Side-chain changes in an antibody Fv against ATP synthase subunit delta

The target was ATP synthase subunit delta from Atribacterota.

Target sequence: MRDREKVKVITPFPLTDEQKDILYSKLSRIIRGPFLLEEEIDPSLIGGVVILWGEILIDCSVKTQLERLKERILREGIPHVHGR

Starting Fv, numbered sequentially along each chain: VH: QVQLVESGGGVVRPGRSLRLSCAASGFTFSYENMNWVRQAPGKGLEWVAYIRSPSGKKYYRDSVKGRFTISRDDSKNTLYLQMNSLRTEDTAVYYCARDYLYTDIGDGIEIDNAVWGLGTTVTVSS VL: DIVMTQSPLSLSVTPGEPASISCRSSQSLAFFGVPDDLDWYLQKPGHSPQLLIYLGSNRASGVPDRFSGSGSGTEYTLKISRVEAEDVGVYYCMQSLRARRTFGQGTKLEIK

Computed backbone of the complex, before any changes:
Amino acid sequence: MRDREKVKVITPFPLTDEQKDILYSKLSRIIRGPFLLEEEIDPSLIGGVVILWGEILIDCSVKTQLERLKERILREGIPHVHGR
Amino acid sequence: QVQLVESGGGVVRPGRSLRLSCAASGFTFSYENMNWVRQAPGKGLEWVAYIRSPSGKKYYRDSVKGRFTISRDDSKNTLYLQMNSLRTEDTAVYYCARDYLYTDIGDGIEIDNAVWGLGTTVTVSS
Amino acid sequence: DIVMTQSPLSLSVTPGEPASISCRSSQSLAFFGVPDDLDWYLQKPGHSPQLLIYLGSNRASGVPDRFSGSGSGTEYTLKISRVEAEDVGVYYCMQSLRARRTFGQGTKLEIK
Repeated sequence: MRDREKVKVITPFPLTDEQKDILYSKLSRIIRGPFLLEEEIDPSLIGGVVILWGEILIDCSVKTQLERLKERILREGIPHVHGR
Repeated sequence: QVQLVESGGGVVRPGRSLRLSCAASGFTFSYENMNWVRQAPGKGLEWVAYIRSPSGKKYYRDSVKGRFTISRDDSKNTLYLQMNSLRTEDTAVYYCARDYLYTDIGDGIEIDNAVWGLGTTVTVSS
Repeated sequence: DIVMTQSPLSLSVTPGEPASISCRSSQSLAFFGVPDDLDWYLQKPGHSPQLLIYLGSNRASGVPDRFSGSGSGTEYTLKISRVEAEDVGVYYCMQSLRARRTFGQGTKLEIK
């Protein structure tokens, strides 16, 4: 069995061939040597992408950004107008 | 140390050919995507061609497509640009470039800066 | 191809004063919330280009903290908080979202 790094890519909808090409290019700056993209669809992400590479998680999903904002509001209250 | 050294430039008449070479050292060349970028005298930077690793997929600016061929020999750590049917507008300094990368330094990840050669000059004139 | 448009094309700055260069893309460089592939290069007189800023806002190794980048989508800015004589040269933005990379026209920075 061939030893290749597997990278799971989770998106809210299927990537186009061009979008896969862009993603491969971005990952090639991080992952040295050949790797395999394993695409997975999760509509609950709303938008963005989640990348799993070994034990590393890169979470750029809209879902996660909204959850972080919600946690800040519950902890700190509604964000103030910027400028202070 | 990471280094790119271009060679093969010269003065030629329109319609002739040149082959540029770029010798790479100090990194695993076979893993990395590579570019040719040119700069006409007194002008800005202009991307010319790009080759991916390991697929070898090649991309060209429209004005050189069909005339120029990017290639690589991983056993020699060398990038090439074959330039056929040269025109006066191809006159430029040609740079070999590797994009920035991330590198593992044991207990972290840091940027490995983009690398450019010093360039090799191509002059196409009648 | 994605067109990158820089403004201004030329700056003349007194040492110690700030400078700002903008770069606009003809198409959004956003890709699913991943940092944008927008980079800034400096080409000093007689030298090959050197990376200053990558992914919109990150300083390359060895770049002084007076350089900063910001922006997203279609609009990006490079700022120099206090210009020094060694900052003279031509500044380029570049997108590498697409395999067919493109540079801005360049912004020449000079010292008064």

All structures and binding outcomes described here came from a predictive model, and none was measured.

Variant 1. VL Phe31, in CDR-L1, was changed to Leu. Its ring had rested against Gln19, Ile22, Leu23 and Lys26 on a target helix. The predicted effect was negative, and the starting design remained the parent. The model could not place the variant reliably; the smaller leucine probably covered too little of this helical face.

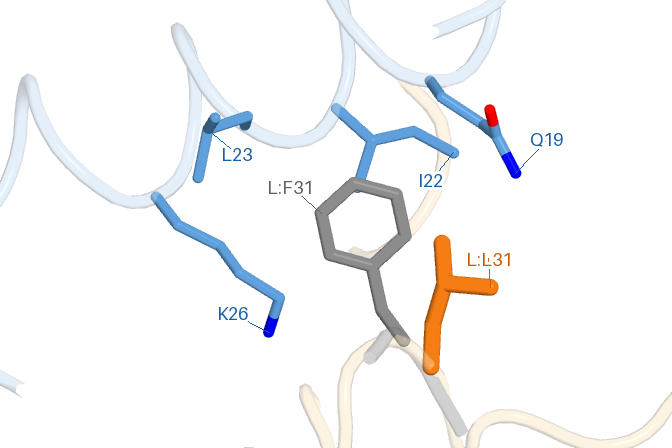
VL Phe31 to Leu beside target Gln19, Ile22, Leu23 and Lys26, with the old side chain gray, the new one orange and target residues blue. Only one of the repeated predictions is pictured each time, with dashes for its possible hydrogen bonds; only those that persist from model to model count as bonds in the text.

Variant 2. VL Phe31 to Ile was combined with VL Phe32 to His. The first ring had covered the helix, and the second had touched target Leu15, Gln19, Gly48 and Val49. The calculation disfavored the pair and gave no dependable structure. Loss of hydrophobic surface was a plausible cause, though neither change could be blamed individually.

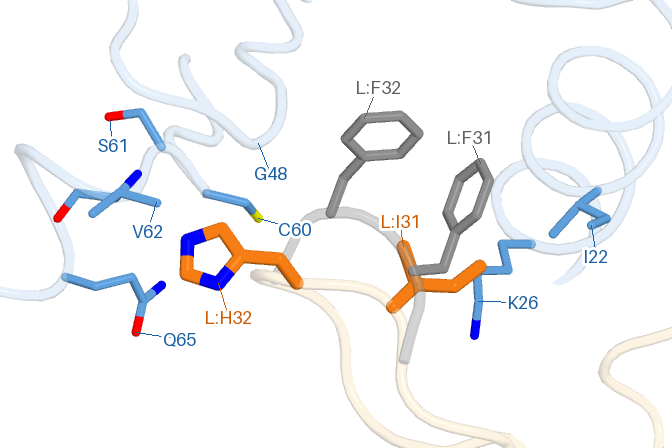
VL Phe31 to Ile and Phe32 to His, with target Ile22, Lys26, Gly48 and Cys60.

Variant 3. VH Tyr31 to Phe, in CDR-H1, accompanied VL Phe32 to Leu. The tyrosine had lain against target Arg32 and Gly33, and the phenylalanine against the patch around target Val49. The ranking was essentially unchanged, so the parent was kept. VH Phe31 preserved both contacts, while VL Leu32 retained target Leu15, Gly48 and Val49 but lost Gln19. Both replacements apparently supplied enough nonpolar surface.

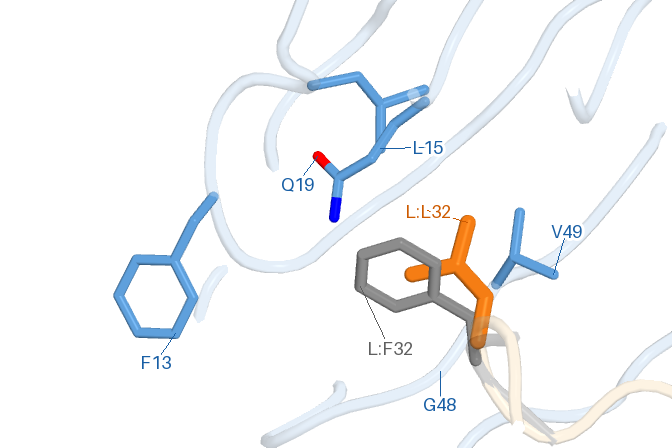
VL Phe32 to Leu, with target Leu15, Gln19, Gly48 and Val49.

Variant 4. The changes were VL Asp37 to Gln and VL Arg101 to Leu. The aspartate had formed a salt bridge with target Lys26, whereas the arginine, in CDR-L3, had sat near the like charge of target Arg29. By the model, this variant was less likely to bind, and its placement was uncertain. Losing the salt bridge may have outweighed any relief of repulsion, but the changes were not tested separately.

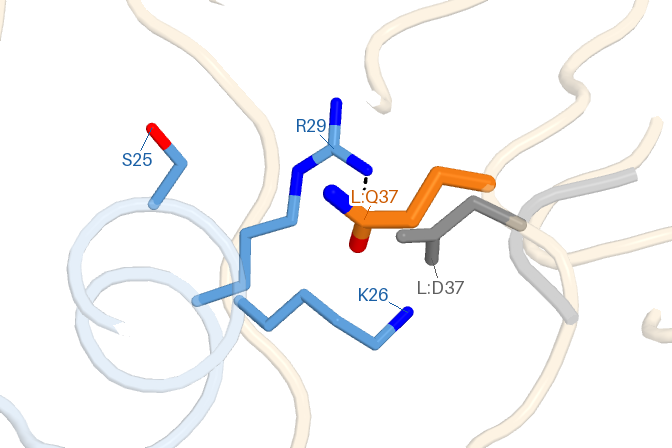
VL Asp37 to Gln, with target Ser25, Lys26 and Arg29.

Variant 5. VH Tyr100 to Glu, in CDR-H3, was paired with VL Pro35 to His. The tyrosine had packed against target Arg29 and hydrogen-bonded to it through its backbone; the proline's backbone had bonded to target Lys26. The variant ranked lower. No trustworthy complex emerged, leaving lost aromatic packing and a less rigid CDR-L1 as possible explanations.

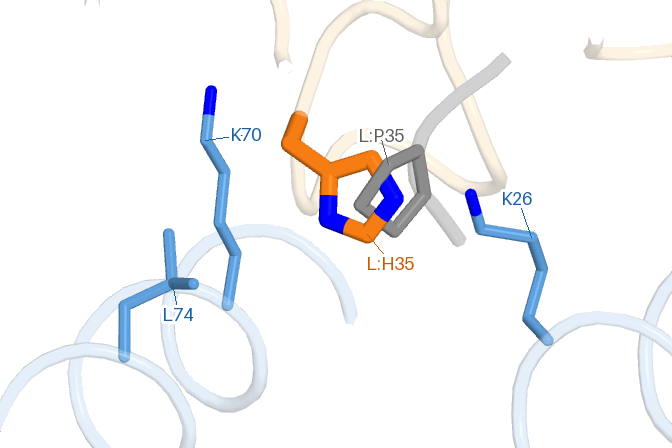
VL Pro35 to His, with target Lys26, Lys70 and Leu74.

Variant 6. VH Arg52, in CDR-H2, was changed to Lys. It had touched target Ser25 and held target Asp21 by a salt bridge and a hydrogen bond to that residue's backbone. The predicted effect was neutral, and arginine stayed. Lysine kept the salt bridge and hydrogen-bonded to Ser25, while VH Pro54 and Thr103 gained contacts with target Tyr24 and Arg32, respectively. Either positive side chain seemed adequate.

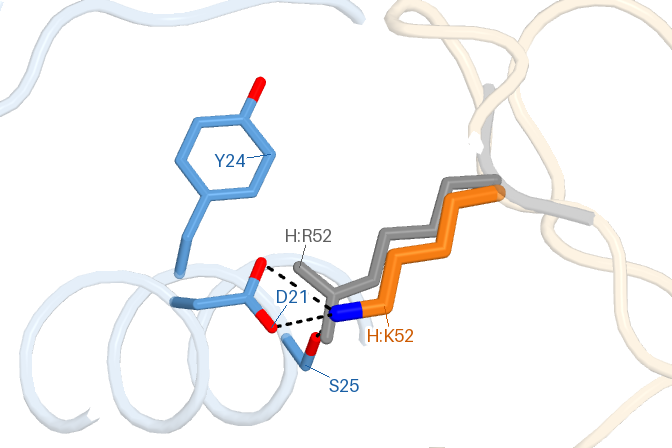
VH Arg52 to Lys, with target Asp21, Tyr24 and Ser25.

Variant 7. VH Leu101 to Ile came with VL Phe32 to Tyr. The leucine had contacted target Arg29 and Arg32, and the phenylalanine the target's Val49 patch. The variant ranked level with the parent and was set aside. Isoleucine touched both arginines, and tyrosine hydrogen-bonded to target Gln19 but no longer reached Leu15. VH Lys57 also gained a salt bridge with target Asp21. The new polar contacts may merely have repaid the cost of displacing water.

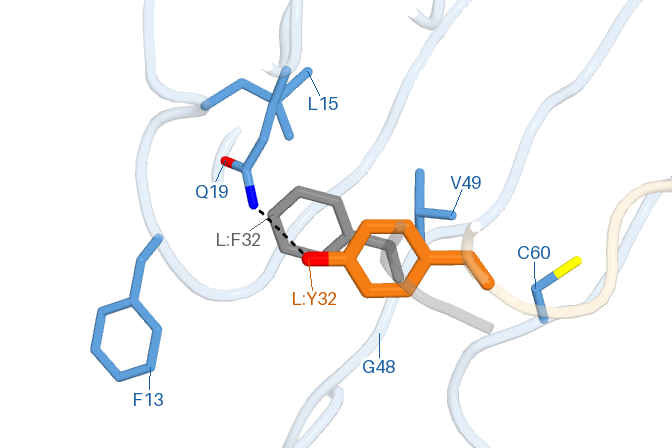
VL Phe32 to Tyr, with target Leu15, Gln19, Gly48 and Val49.

Variant 8. VH Asn33 to Arg was combined with VH Tyr100 to Gly. The asparagine had hydrogen-bonded to target Ser28, and the tyrosine had lain against target Arg29. The modelled interaction got weaker. The new arginine touched Ser28 without that bond, and glycine scarcely reached Arg29. VH Asp99 also lost its hold on Arg29, although VL Asp37 gained a salt bridge to it and CDR-H3 repacked around target Ile30. Either change could have disturbed the fit at this end of the helix.

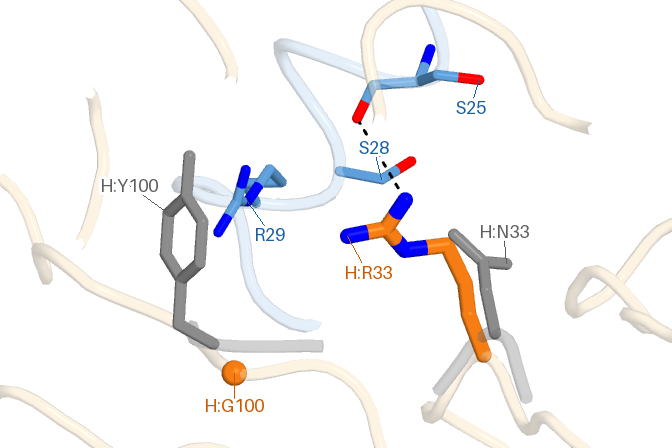
VH Asn33 to Arg and Tyr100 to Gly, with target Ser25, Ser28 and Arg29.

Variant 9. VL Val34, which had touched target Lys26 and Cys60 from CDR-L1, was changed to Met. The calculation favored this variant, and it became the parent. Methionine kept both contacts and added target Leu23, Val49 and Ile51. Its longer, flexible side chain probably filled a hydrophobic space between helix, loop and strand that valine could not reach.

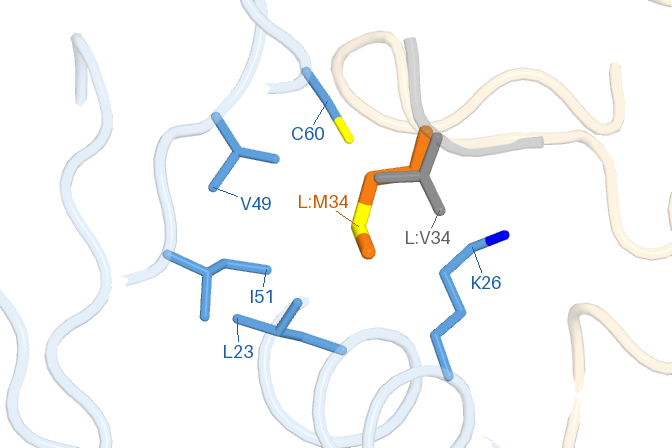
VL Val34 to Met, with target Leu23, Lys26, Val49, Ile51 and Cys60.

Variant 10. VH Thr103, a CDR-H3 residue with no consistent target contact, was changed to Ser. The ranking hardly moved, and threonine was retained. Serine found no partner either, which likely explained the tolerance. The salt bridge from VH Asp99 to target Arg29 disappeared without evident cost.

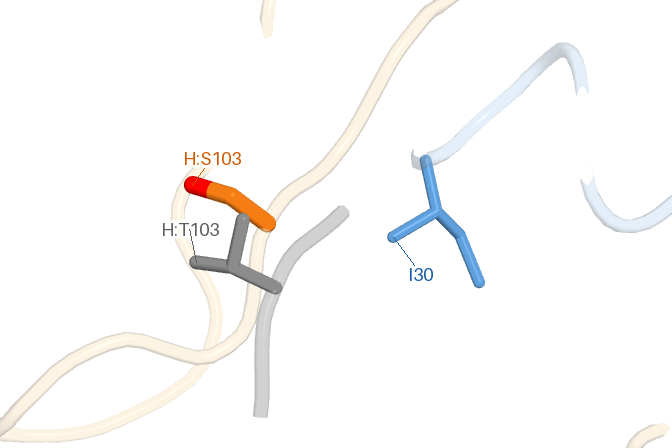
VH Thr103 to Ser, with target Ile30.

Variant 11. VH Asp112 to Ala removed a CDR-H3 carboxylate that had only grazed target Arg32. The modelled interaction was about as strong as before, so the parent stood. Alanine made no lasting contact, suggesting that this peripheral charge had contributed little.

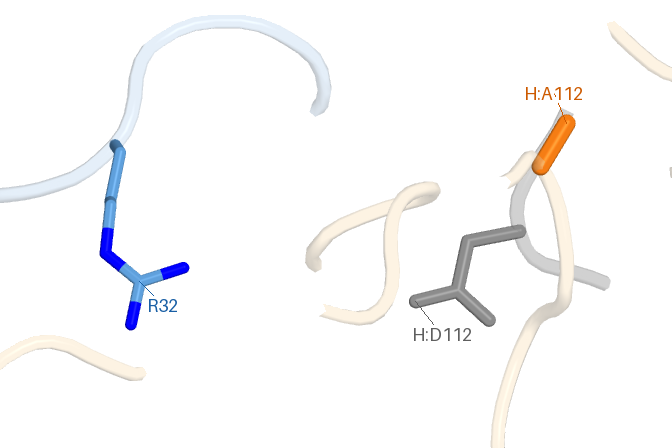
VH Asp112 to Ala, with target Arg32.

Variant 12. VL Gly33, which had just brushed target Cys60, was changed to Asn. The calculation showed no preference, and glycine stayed. Asparagine packed against Cys60 and hydrogen-bonded to its backbone and to target Gln65. The added contacts did not explain the unchanged ranking.

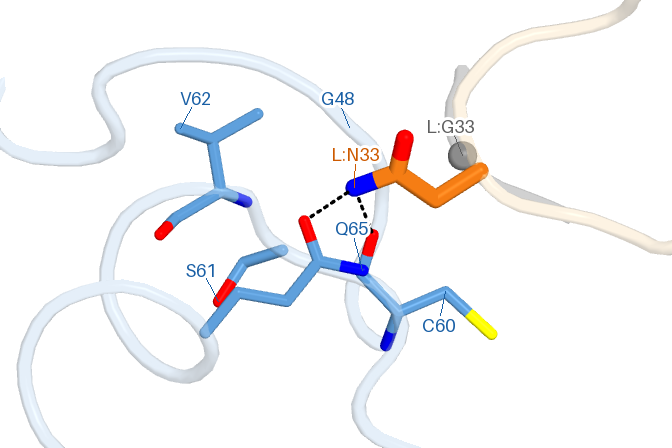
VL Gly33 to Asn, with target Gly48, Cys60 and Gln65.

Variant 13. VH Leu101 to Asp put a negative charge where leucine had leaned on target Arg29 and Arg32. By the model, binding was about equally likely, and the change was dropped. Aspartate lay only at the fringe of target Ser28 and the two arginines, and VH Asp99 lost its salt bridge. As isoleucine had also been tolerated, this side chain seemed to matter little.

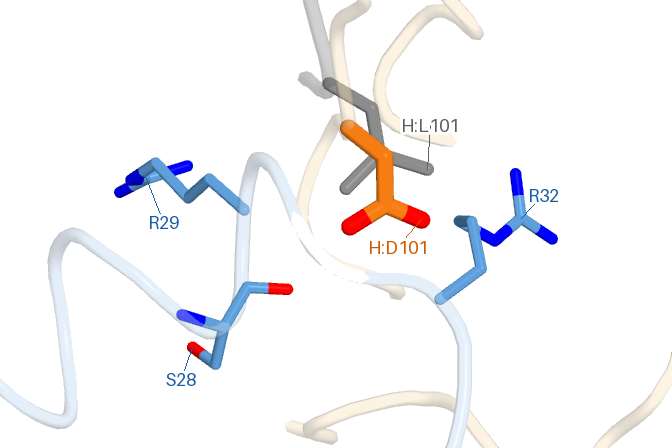
VH Leu101 to Asp, with target Ser28, Arg29 and Arg32.

Variant 14. VL Phe32 to Leu was now made alone, replacing the ring that touched target Leu15, Gln19, Gly48 and Val49. The predicted effect was positive, and the change was carried forward. Leucine gave up Gln19 but kept the rest and formed a hydrogen bond between its backbone and that of Val49. VH Ile105 gained target Trp53 and Ile58, while VH Tyr102 lost target Ile30. The smaller residue may have let the backbones approach. That bond was absent in variant 3, so the benefit perhaps depended on VL Met34, or had been masked by the accompanying VH change.

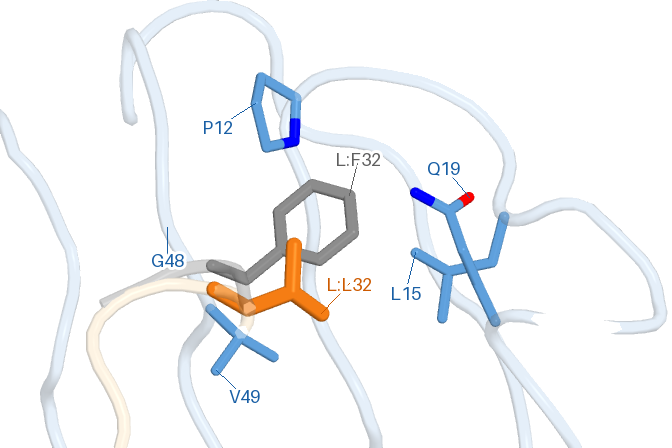
VL Phe32 to Leu, with target Pro12, Leu15, Gln19, Gly48 and Val49.

Variant 15. VH Thr103, which in this parent touched target Ile30, was changed to Phe. The variant ranked about the same and was not adopted. The ring made no stable contact, and neighboring CDR-H3 residues traded partners, with VH Tyr102 replacing VH Leu101 in a backbone bond to target Arg29. The loop appeared to have several comparable arrangements.

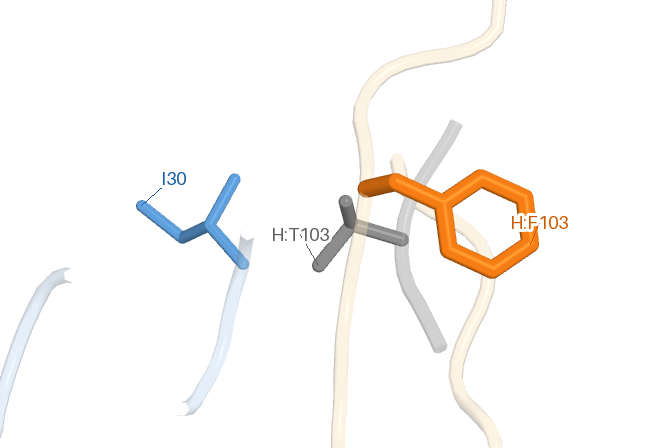
VH Thr103 to Phe, with target Ile30.

Variant 16. VH Tyr31 to Phe was paired with VH Ser55 to Asp. The tyrosine had contacted target Arg32, Gly33 and Pro34; the serine, in CDR-H2, had no regular partner. The modelled interaction got stronger, and both changes entered the parent. Phenylalanine kept Arg32 and Gly33. VH Asp55, Arg52 and Pro54 all gained packing against target Tyr24, and Pro54 also reached target Gly33, while CDR-H3 shed some contacts with target Arg29 and Ile30. Closer seating of CDR-H2 was a plausible reason, but neither change was tested alone.

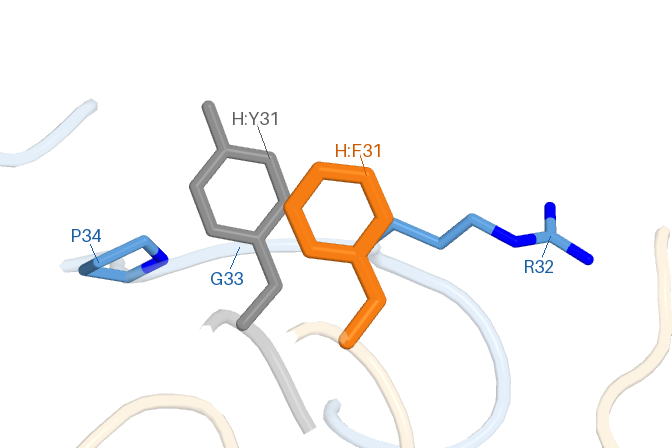
VH Tyr31 to Phe, with target Arg32, Gly33 and Pro34.

Variant 17. VH Tyr59 to Phe accompanied VL Leu32 to Ile. The tyrosine had hydrogen-bonded to target Asp21, and the leucine had touched target Leu15, Gly48 and Val49, bonding to the last through its backbone. This pair was disfavored by the calculation. Lacking the hydroxyl, phenylalanine hardly met Asp21; isoleucine lost Gly48 and the backbone bond, and VH Pro54 left target Gly33. Either missing hydrogen bond could have accounted for the decline.

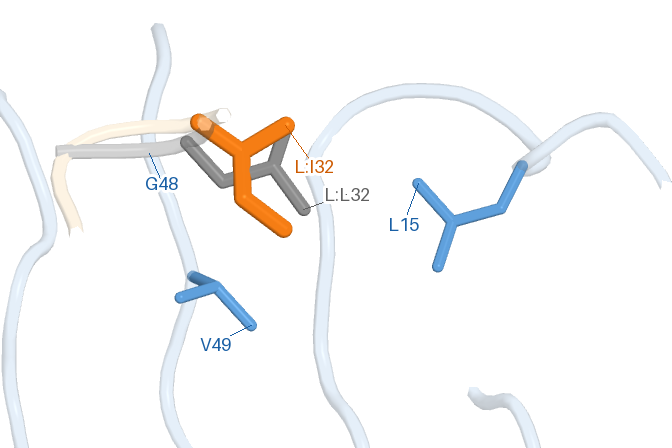
VL Leu32 to Ile, with target Leu15, Gly48 and Val49.

Variant 18. VL Gly56, in CDR-L2 and without persistent target contact, was changed to Ala. The predicted effect was negligible, and the parent was kept. VH Pro54 lost its contact with target Gly33, but the added methyl group seemed too distant from the target to matter.

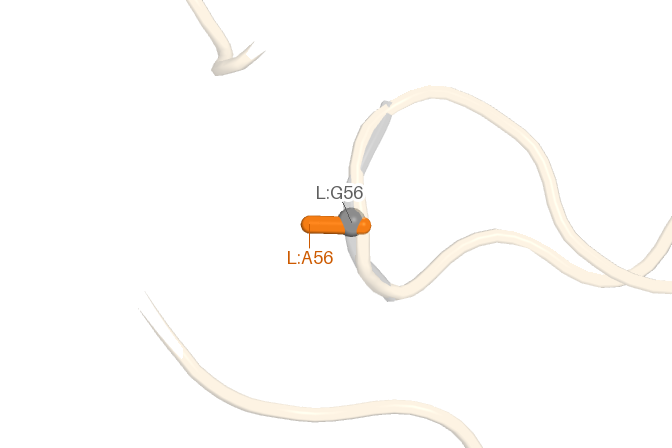
VL Gly56 to Ala, with no target residue near enough to be drawn.

The best design overall was variant 16, which carried VH Tyr31 to Phe, VH Ser55 to Asp, VL Phe32 to Leu and VL Val34 to Met. It ranked far higher than the start, and its interface was predicted with confidence.

Final sequence: VH: QVQLVESGGGVVRPGRSLRLSCAASGFTFSFENMNWVRQAPGKGLEWVAYIRSPDGKKYYRDSVKGRFTISRDDSKNTLYLQMNSLRTEDTAVYYCARDYLYTDIGDGIEIDNAVWGLGTTVTVSS VL: DIVMTQSPLSLSVTPGEPASISCRSSQSLAFLGMPDDLDWYLQKPGHSPQLLIYLGSNRASGVPDRFSGSGSGTEYTLKISRVEAEDVGVYYCMQSLRARRTFGQGTKLEIK

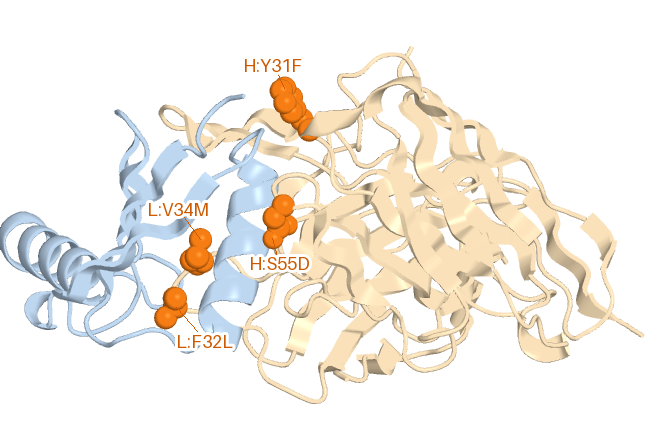
The whole final complex, with the target pale blue, the binder pale orange and side chains differing from the start as orange spheres.

Against this target, the predictions favored a hydrophobic CDR-L1: an aromatic ring at VL 31 against target Ile22 and Leu23, a long, flexible methionine at VL 34 reaching target Val49 and Ile51, and, alongside that methionine, leucine at VL 32 with its backbone bonded to Val49.

Along the target helix, the preferred model matched charges and hydrogen bonds. VL Asp37 paired with target Lys26 and Arg29, and VL Arg98 with target Glu18. A positive residue at VH 52, VH Lys57 and the hydroxyl of VH Tyr59 surrounded target Asp21. VH Asn33 bonded to target Ser28, VH Tyr100 covered target Arg29, VH Pro54 and Asp55 met target Tyr24, and VH Phe31 lay on the loop beyond the helix.

The predictions argued against replacing the ring at VL 31 with a smaller aliphatic side chain. Less certainly, because the changes came in pairs, they disfavored giving up VL Pro35, VL Asp37, VH Asn33, VH Tyr59 or VH Tyr100, or placing histidine or isoleucine at VL 32. The changes tried at VH 101, 103 and 112 and at VL 33 and 56 were tolerated but offered no predicted gain.